# Varying a nanobody against ATP phosphoribosyltransferase

The starting design was a nanobody modelled against a fungal ATP phosphoribosyltransferase sequence, possibly a single domain of the enzyme.

Target: MASSLRRFTLVFYVPPASAAACKAAIFKAGAGRYPGPGGYTECAWQTSGTGQFRPGDAANPAIGKVGELEETPEVRVETLIVGEDTTRNAVAALKEAHPYEEVPYQVYRVEDF

Starting design: QVQLQESGGGLVQPGGSLRLSCAASGFTVYDYLMSWVRQAPGKGLEVVSDISHGTDSTYYADSVRGRFTISRDNAKNTLYLQMNSLKPEDTAVYYCAKRKGSYGFRPFGYRGPGTQVTVSS

Residues are numbered sequentially along each chain, not by an antibody scheme. The binder's CDR1 and CDR2 loops lay against the target's Pro15, Pro16, Ala17, Pro73 and Pro99. CDR3 reached target Phe53 and the loop carrying Tyr100, Glu101 and Glu102, while several framework residues gathered around target Ile63.

All structures and effects described here are model predictions, untested by experiment.

## Design 1: S52A

Ser52, in the binder's CDR2, rested against target Ala17 and was changed to alanine. The design ranked better than the start and became the running best. Ala52 kept the same contact, so a plain methyl group probably suited this small nonpolar neighbor better than a hydroxyl did.

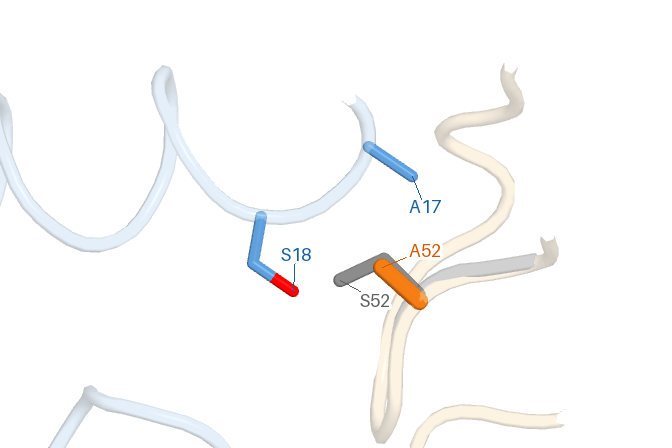
S52A near target Ala17 and Ser18, with the old side chain gray, the new one orange and target residues blue. In every panel, a dashed line is a polar contact in that particular model; some don't hold up in repeat predictions, and the text doesn't count them.

## Design 2: P107G

Glycine replaced CDR3's Pro107, which lay against target Phe53 and Thr72. Predicted binding was essentially unchanged, and proline stayed. Gly107 only grazed target Phe53 and Glu70, but binder Arg106 gained contact with target Tyr13 and a salt bridge to Glu74, perhaps offsetting the lost packing.

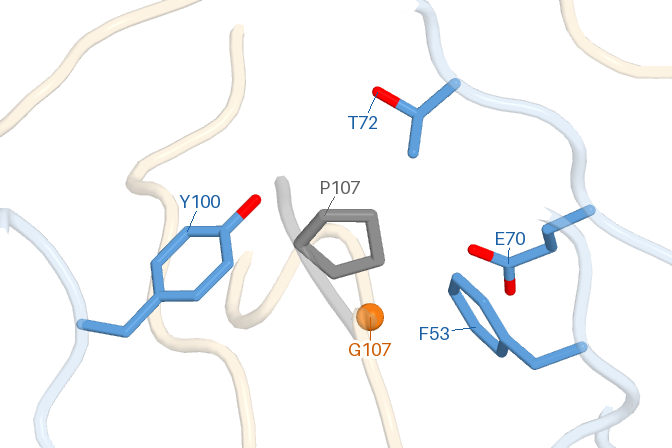
P107G with target Phe53, Glu70 and Thr72.

## Design 3: L33Q/H53F/S57T

Before these mutations, binder Leu33 sat against target Pro15 and Pro99. Binder His53 touched the same Pro99 and hydrogen-bonded to the target's Ala97 backbone, while Ser57 skimmed target Ala17.

The combination ranked far worse than the running best and could not be placed reliably on the target. A polar glutamine against prolines, or the loss of histidine's hydrogen bond, might have been responsible, but the effects could not be separated.

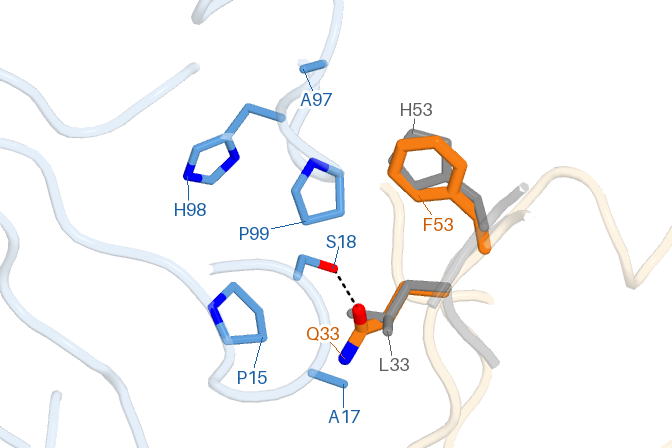
L33Q and H53F near target Pro15, Ala97 and Pro99.

## Design 4: L33Y/G101E/Y103W

Larger side chains replaced three binder residues: Leu33, beside target Pro15 and Pro99; Gly101, whose backbone bonded to that of target Glu101; and Tyr103, against target Pro104.

Predicted affinity decreased sharply, and no dependable pose emerged. Crowding was a plausible cause, as was a new negative charge beside an acidic loop.

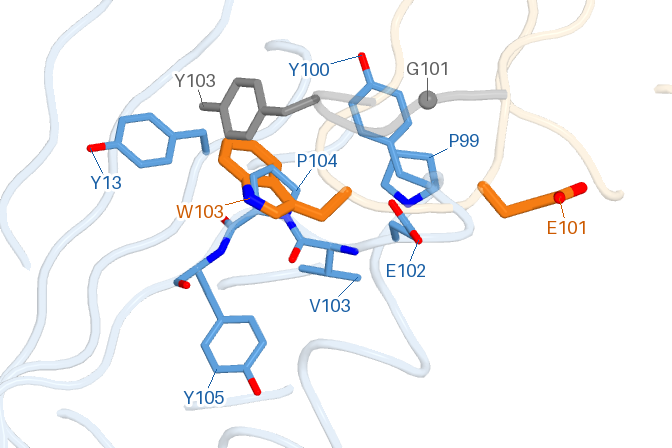
Y103W and G101E, laid onto the earlier design's pose, near target Tyr100, Glu102 and Pro104.

## Design 5: F105A

The binder's Phe105, which leaned on target Glu102, was trimmed to alanine. The design ranked about level with the running best and was not adopted. Ala105 had no lasting contact, while binder Tyr95 met target Ile63 and binder Arg106 met target Asn60. The ring appeared dispensable here.

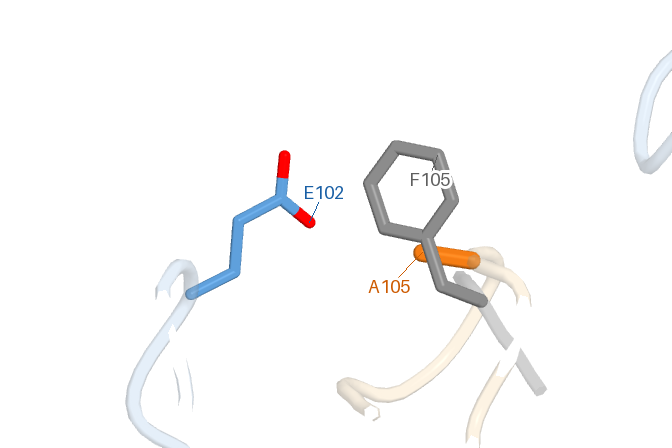
F105A beside target Glu102.

## Design 6: H53K

Lysine replaced binder His53, which touched target Pro99 and hydrogen-bonded to the Ala97 backbone. Predicted binding was improved, and H53K joined S52A in the running best.

Lys53 still lay along target Pro99 but now bonded to the backbones of Glu96 and His98. Its long, flexible side chain probably brought the charged amine within reach of carbonyl oxygens at the end of a helix. Elsewhere, binder Gly101 gained a backbone bond to target Glu102, and Phe105 moved from that residue to target Phe53.

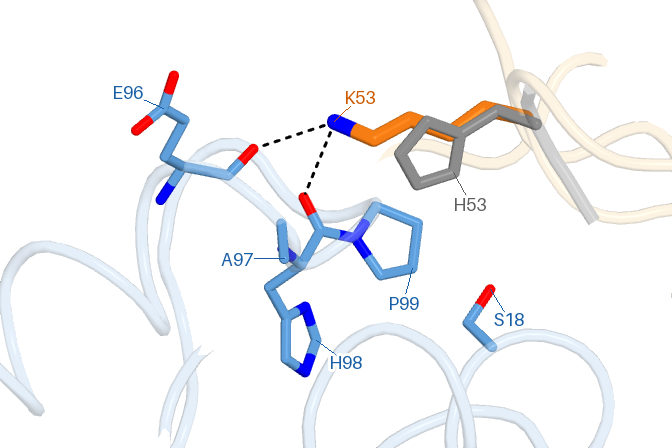
H53K with target Glu96, Ala97, His98 and Pro99.

## Design 7: S57I/G101Y/S102I

Binder Ser57 and Ser102 had only brushed target Ala17 and Glu102, respectively, whereas Gly101 made backbone bonds with target Glu101 and Glu102. Replacing all three was predicted to weaken binding.

In a shifted pose, Ile57 met target Ala17, Tyr101 touched and hydrogen-bonded to target Glu101, and Ile102 lay against target Tyr100 and Pro104. These gains apparently did not repay the loss of the backbone pairing and of binder Phe105's contact with target Phe53.

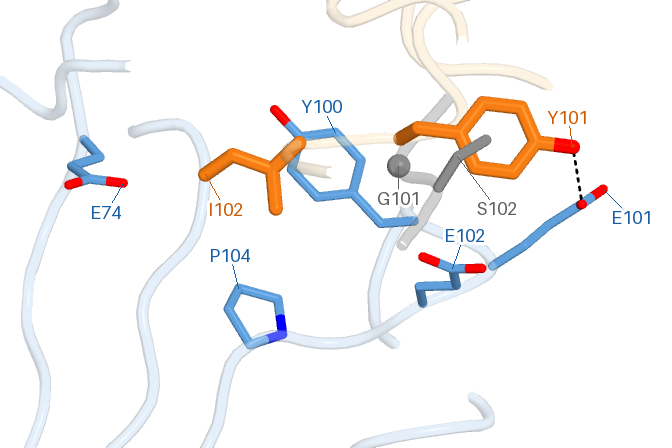
G101Y and S102I near target Tyr100, Glu101, Glu102 and Pro104.

## Design 8: K100V/S102Q/F105R

Three CDR3 residues changed together. Lys100 had formed a salt bridge with target Glu101, Ser102 had grazed target Glu102, and Phe105 had rested on target Phe53 and Pro55. Predicted affinity increased, and all three mutations entered the running best.

The binder shifted. Val100 lay against target Glu101 and paired with its backbone, while Gln102 packed against target Phe53, Thr72 and Tyr100 and hydrogen-bonded to Thr72, Glu74 and Tyr100. Arg105 hardly touched the target. Binder Lys53 and Tyr103 gained contacts with target Ala97 and Phe53, respectively, though Gly101 lost its bond to target Glu102. Glutamine's longer reach and its ability to both donate and accept hydrogen bonds may have helped, but this design isolated no single mutation.

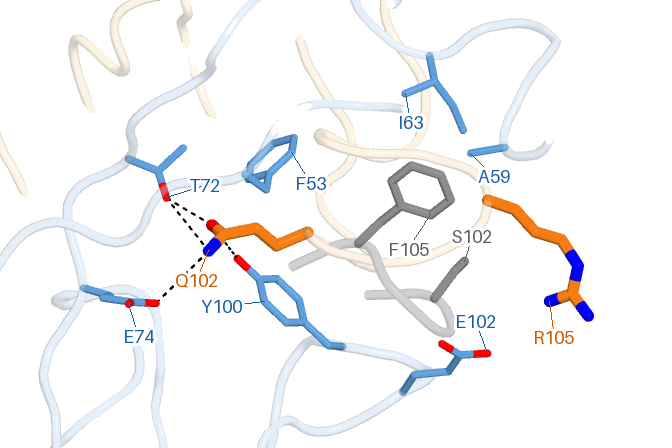
S102Q and F105R near target Phe53, Thr72, Glu74 and Tyr100, with the old binder laid onto the new pose.

## Design 9: R106N

Binder Arg106, which had no persistent target contact, became asparagine. The design ranked worse. Asn106 reached target Phe53, and binder Arg99 bonded to target Thr72. However, binder Gln102 and Tyr103 both lost Phe53, and Gln102 lost its bond to target Tyr100. Arginine may have supported the loop's arrangement indirectly, or complemented the acidic surface nearby.

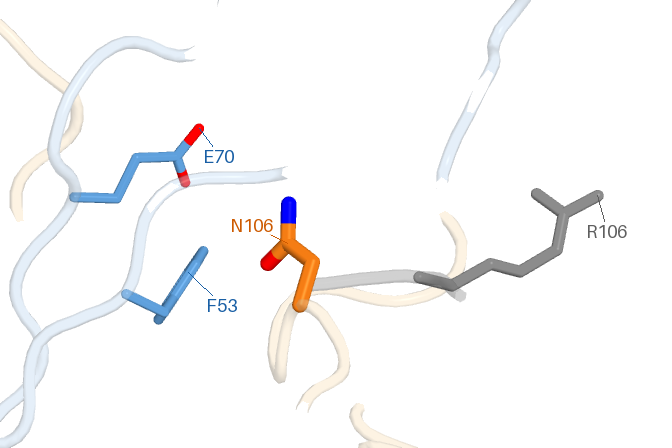
R106N near target Phe53 and Glu70, with the old binder laid onto the new pose.

## Design 10: P107I

Isoleucine replaced binder Pro107, which now sat on target Phe53 and Pro55. Predicted binding was reduced. The pose moved, with Ile107 against target Phe53 and Thr72 and binder Arg99 bonded to Thr72. Meanwhile, Val100 lost its hold on target Glu101, and Gln102 left target Phe53. Proline's ring probably helped shape this version of CDR3 in a way that nonpolar bulk could not.

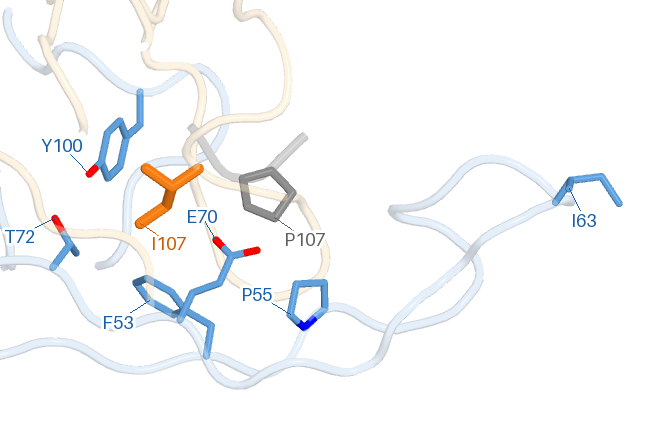
P107I with target Phe53, Pro55 and Thr72.

## Design 11: Y59M/V100K/R105F

Methionine replaced binder Tyr59, which covered target Pro16, Ala17 and Pro73. Val100, paired with target Glu101, and Arg105, loosely near target Ala59 and Glu102, reverted to their starting identities.

This design ranked far worse, with no trustworthy pose. Lys100 and Phe105 had been accommodated earlier, which cast suspicion on Y59M, although they might also have fitted poorly alongside binder Gln102.

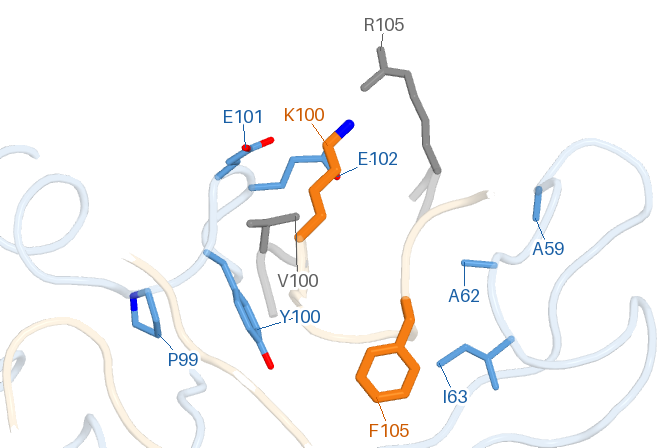
V100K and R105F near target Ala59, Glu101 and Glu102.

## Design 12: Q102E

Binder Gln102, hydrogen-bonded to target Thr72, Glu74 and Tyr100, became the similarly shaped glutamate. Predicted affinity decreased. The new side chain lost those bonds and sat against the target's own Glu102, bringing like charges together. Repulsion and the loss of the amide's hydrogen-bond donor probably both contributed.

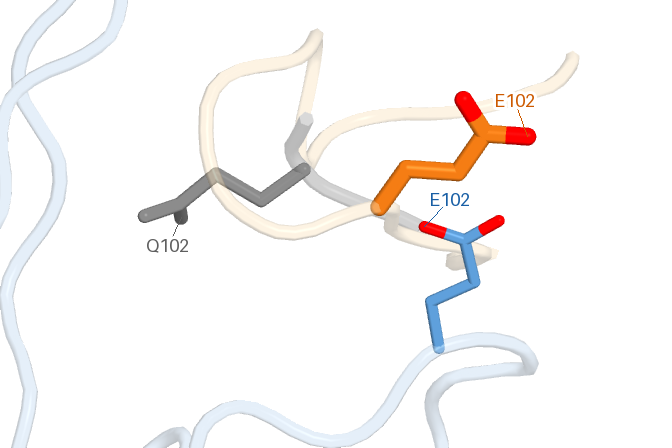
Q102E beside target Glu102, with the old binder laid onto the new pose.

## Design 13: S57I/R99H/F108Y

In the running best, Ser57 skimmed target Ala17, Arg99 hydrogen-bonded to target Tyr100, and Phe108 lay on target Phe53 and Thr72. Together, the three mutations were predicted to weaken binding greatly.

The pose changed: Ile57 met target Ala17, His99 scarcely reached target Pro99, and Tyr108 settled on target Ile63. Binder Tyr103 gained a hydrogen bond to target Glu102, but Lys53 lost target His98 and Pro99, and Gln102 lost target Phe53. The cost seemed spread across CDR2 and CDR3.

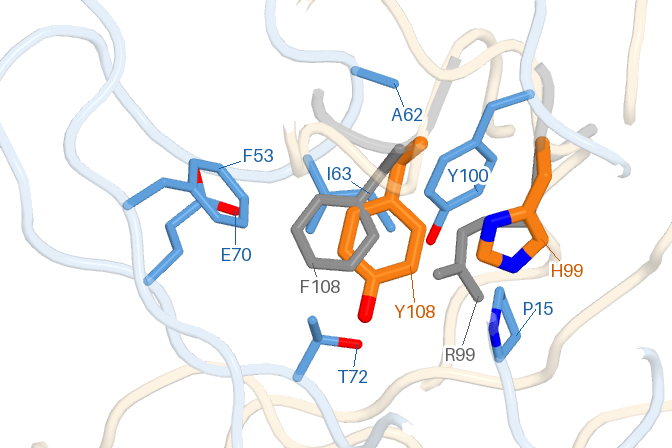
F108Y and R99H near target Phe53, Ile63, Thr72 and Tyr100.

## Design 14: K53T

Threonine replaced binder Lys53, which bonded to the target's Glu96 and His98 backbones and lay along Ala97 and Pro99. The result ranked worse than the running best. Thr53 made no stable contact, suggesting that a polar group here was useful only if it could reach the target backbone.

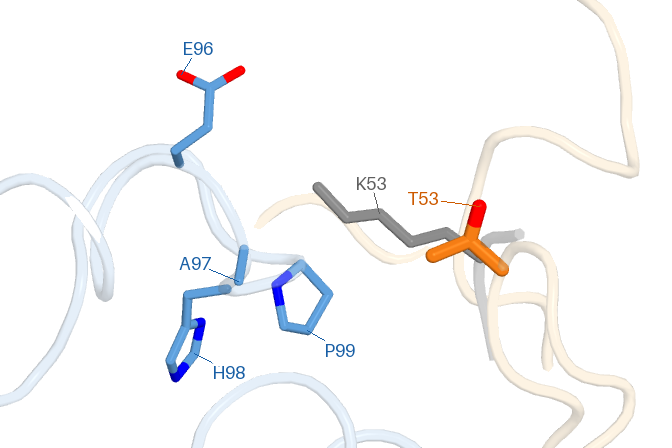
K53T with target Glu96, Ala97, His98 and Pro99.

## Design 15: Y59I

Binder Tyr59, spanning target Pro16, Ala17 and Pro73, was changed to isoleucine. Predicted binding was greatly reduced. Ile59 kept Pro16 and Ala17 but missed Pro73, and binder Gln102 lost its bond to target Tyr100. Aromatic rings stack well against prolines, and tyrosine probably bridged two patches that the shorter, branched side chain could not.

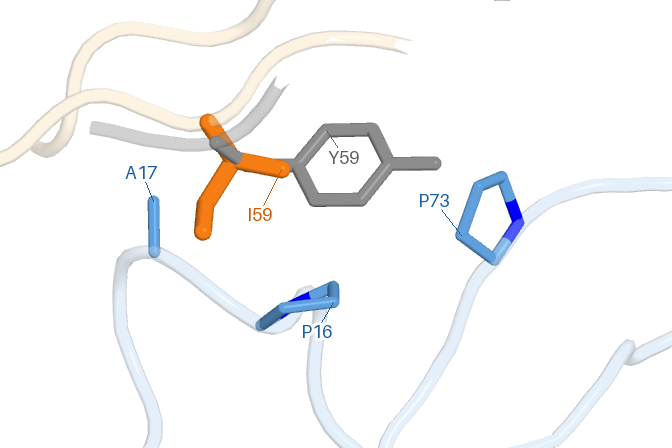
Y59I with target Pro16, Ala17 and Pro73.

## Design 16: P107G

Glycine again replaced binder Pro107, this time in the altered CDR3, where proline touched target Phe53 and Pro55. Predicted affinity decreased.

Gly107 only brushed Phe53. Although binder Arg99 gained a bond to target Thr72, Val100 and Tyr103 lost packing against target Glu101 and Phe53, respectively, and Gln102 lost its bond to target Tyr100. The same mutation had been neutral in design 2, so the newer loop arrangement seemed more dependent on proline's rigidity.

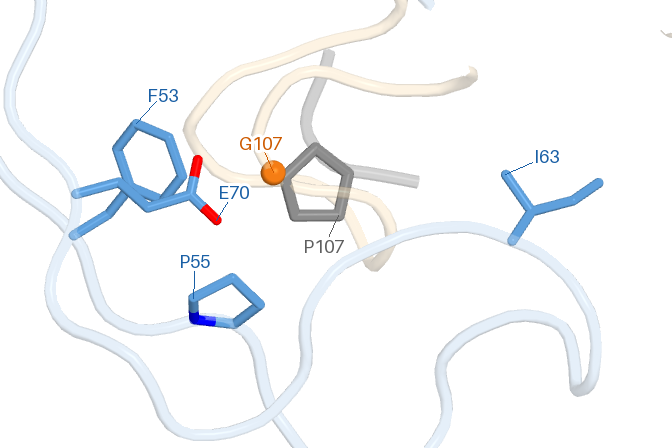
P107G with target Phe53 and Pro55.

## Design 17: Y103V

Valine took the place of binder Tyr103, which contacted target Phe53 and Pro104. The mutation was predicted to weaken binding. Val103 was probably too short for that space: it held no regular contact, and neighboring Gln102 lost its bond to target Tyr100.

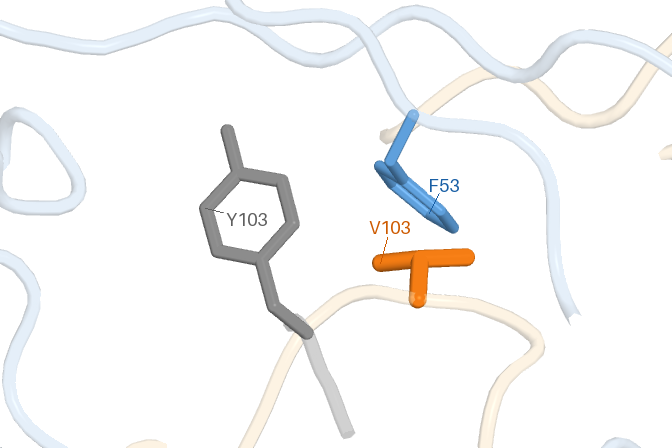
Y103V near target Phe53, with the old binder laid onto the new pose.

## Design 18: T58M

Binder Thr58, in marginal contact with target Ala17, became methionine. Predicted binding was about unchanged, so threonine was retained. Binder Ser57 gained a hydrogen bond to the Ala17 backbone, but Met58 remained peripheral, apparently finding little use for its extra length.

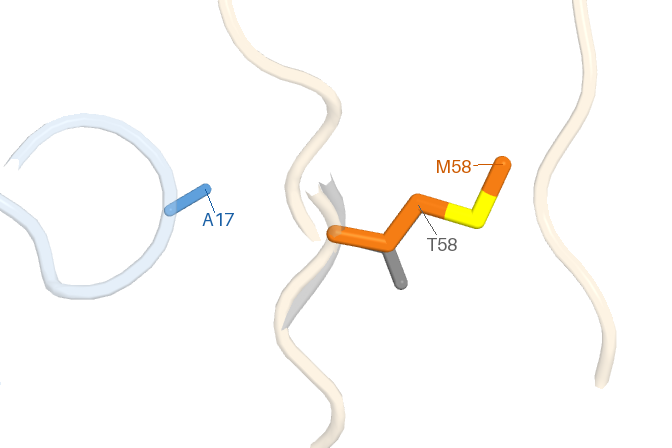
T58M beside target Ala17.

## The best design

Design 8, carrying S52A/H53K/K100V/S102Q/F105R, was the best overall. It ranked far better than the start, and its interface was predicted with moderate confidence.

Final sequence: QVQLQESGGGLVQPGGSLRLSCAASGFTVYDYLMSWVRQAPGKGLEVVSDIAKGTDSTYYADSVRGRFTISRDNAKNTLYLQMNSLKPEDTAVYYCAKRVGQYGRRPFGYRGPGTQVTVSS

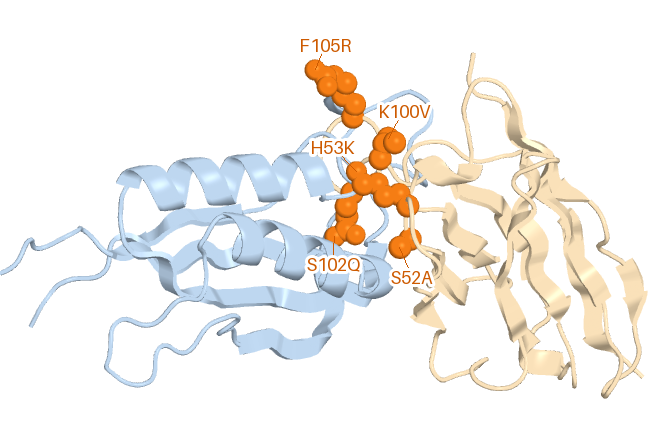
The final complex, with the target pale blue, the binder pale orange and side chains that differ from the start as orange spheres.

## What this target wants from a binder

In CDR2, the predictions favored a small nonpolar Ala52 against target Ala17, a long hydrogen-bond donor, Lys53, reaching the target's Glu96 and His98 backbones, and an aromatic Tyr59 bridging target Pro16 and Pro73.

In CDR3, they favored a neutral amide, Gln102, among target Thr72, Glu74 and Tyr100, with a large Tyr103 and a rigid Pro107 against target Phe53. Binder Arg106 was preferred to asparagine despite lacking a steady contact. The binder's Leu33, Arg99, Val100 and Phe108 also carried the interface, but were changed only in groups, leaving their individual importance uncertain.

The predictions disfavored a negative charge at binder position 102, short side chains at 53, 59 and 103, and combinations that enlarged Gly101. New contacts tended not to pay when they came at the expense of CDR3's existing hydrogen bonds and packing.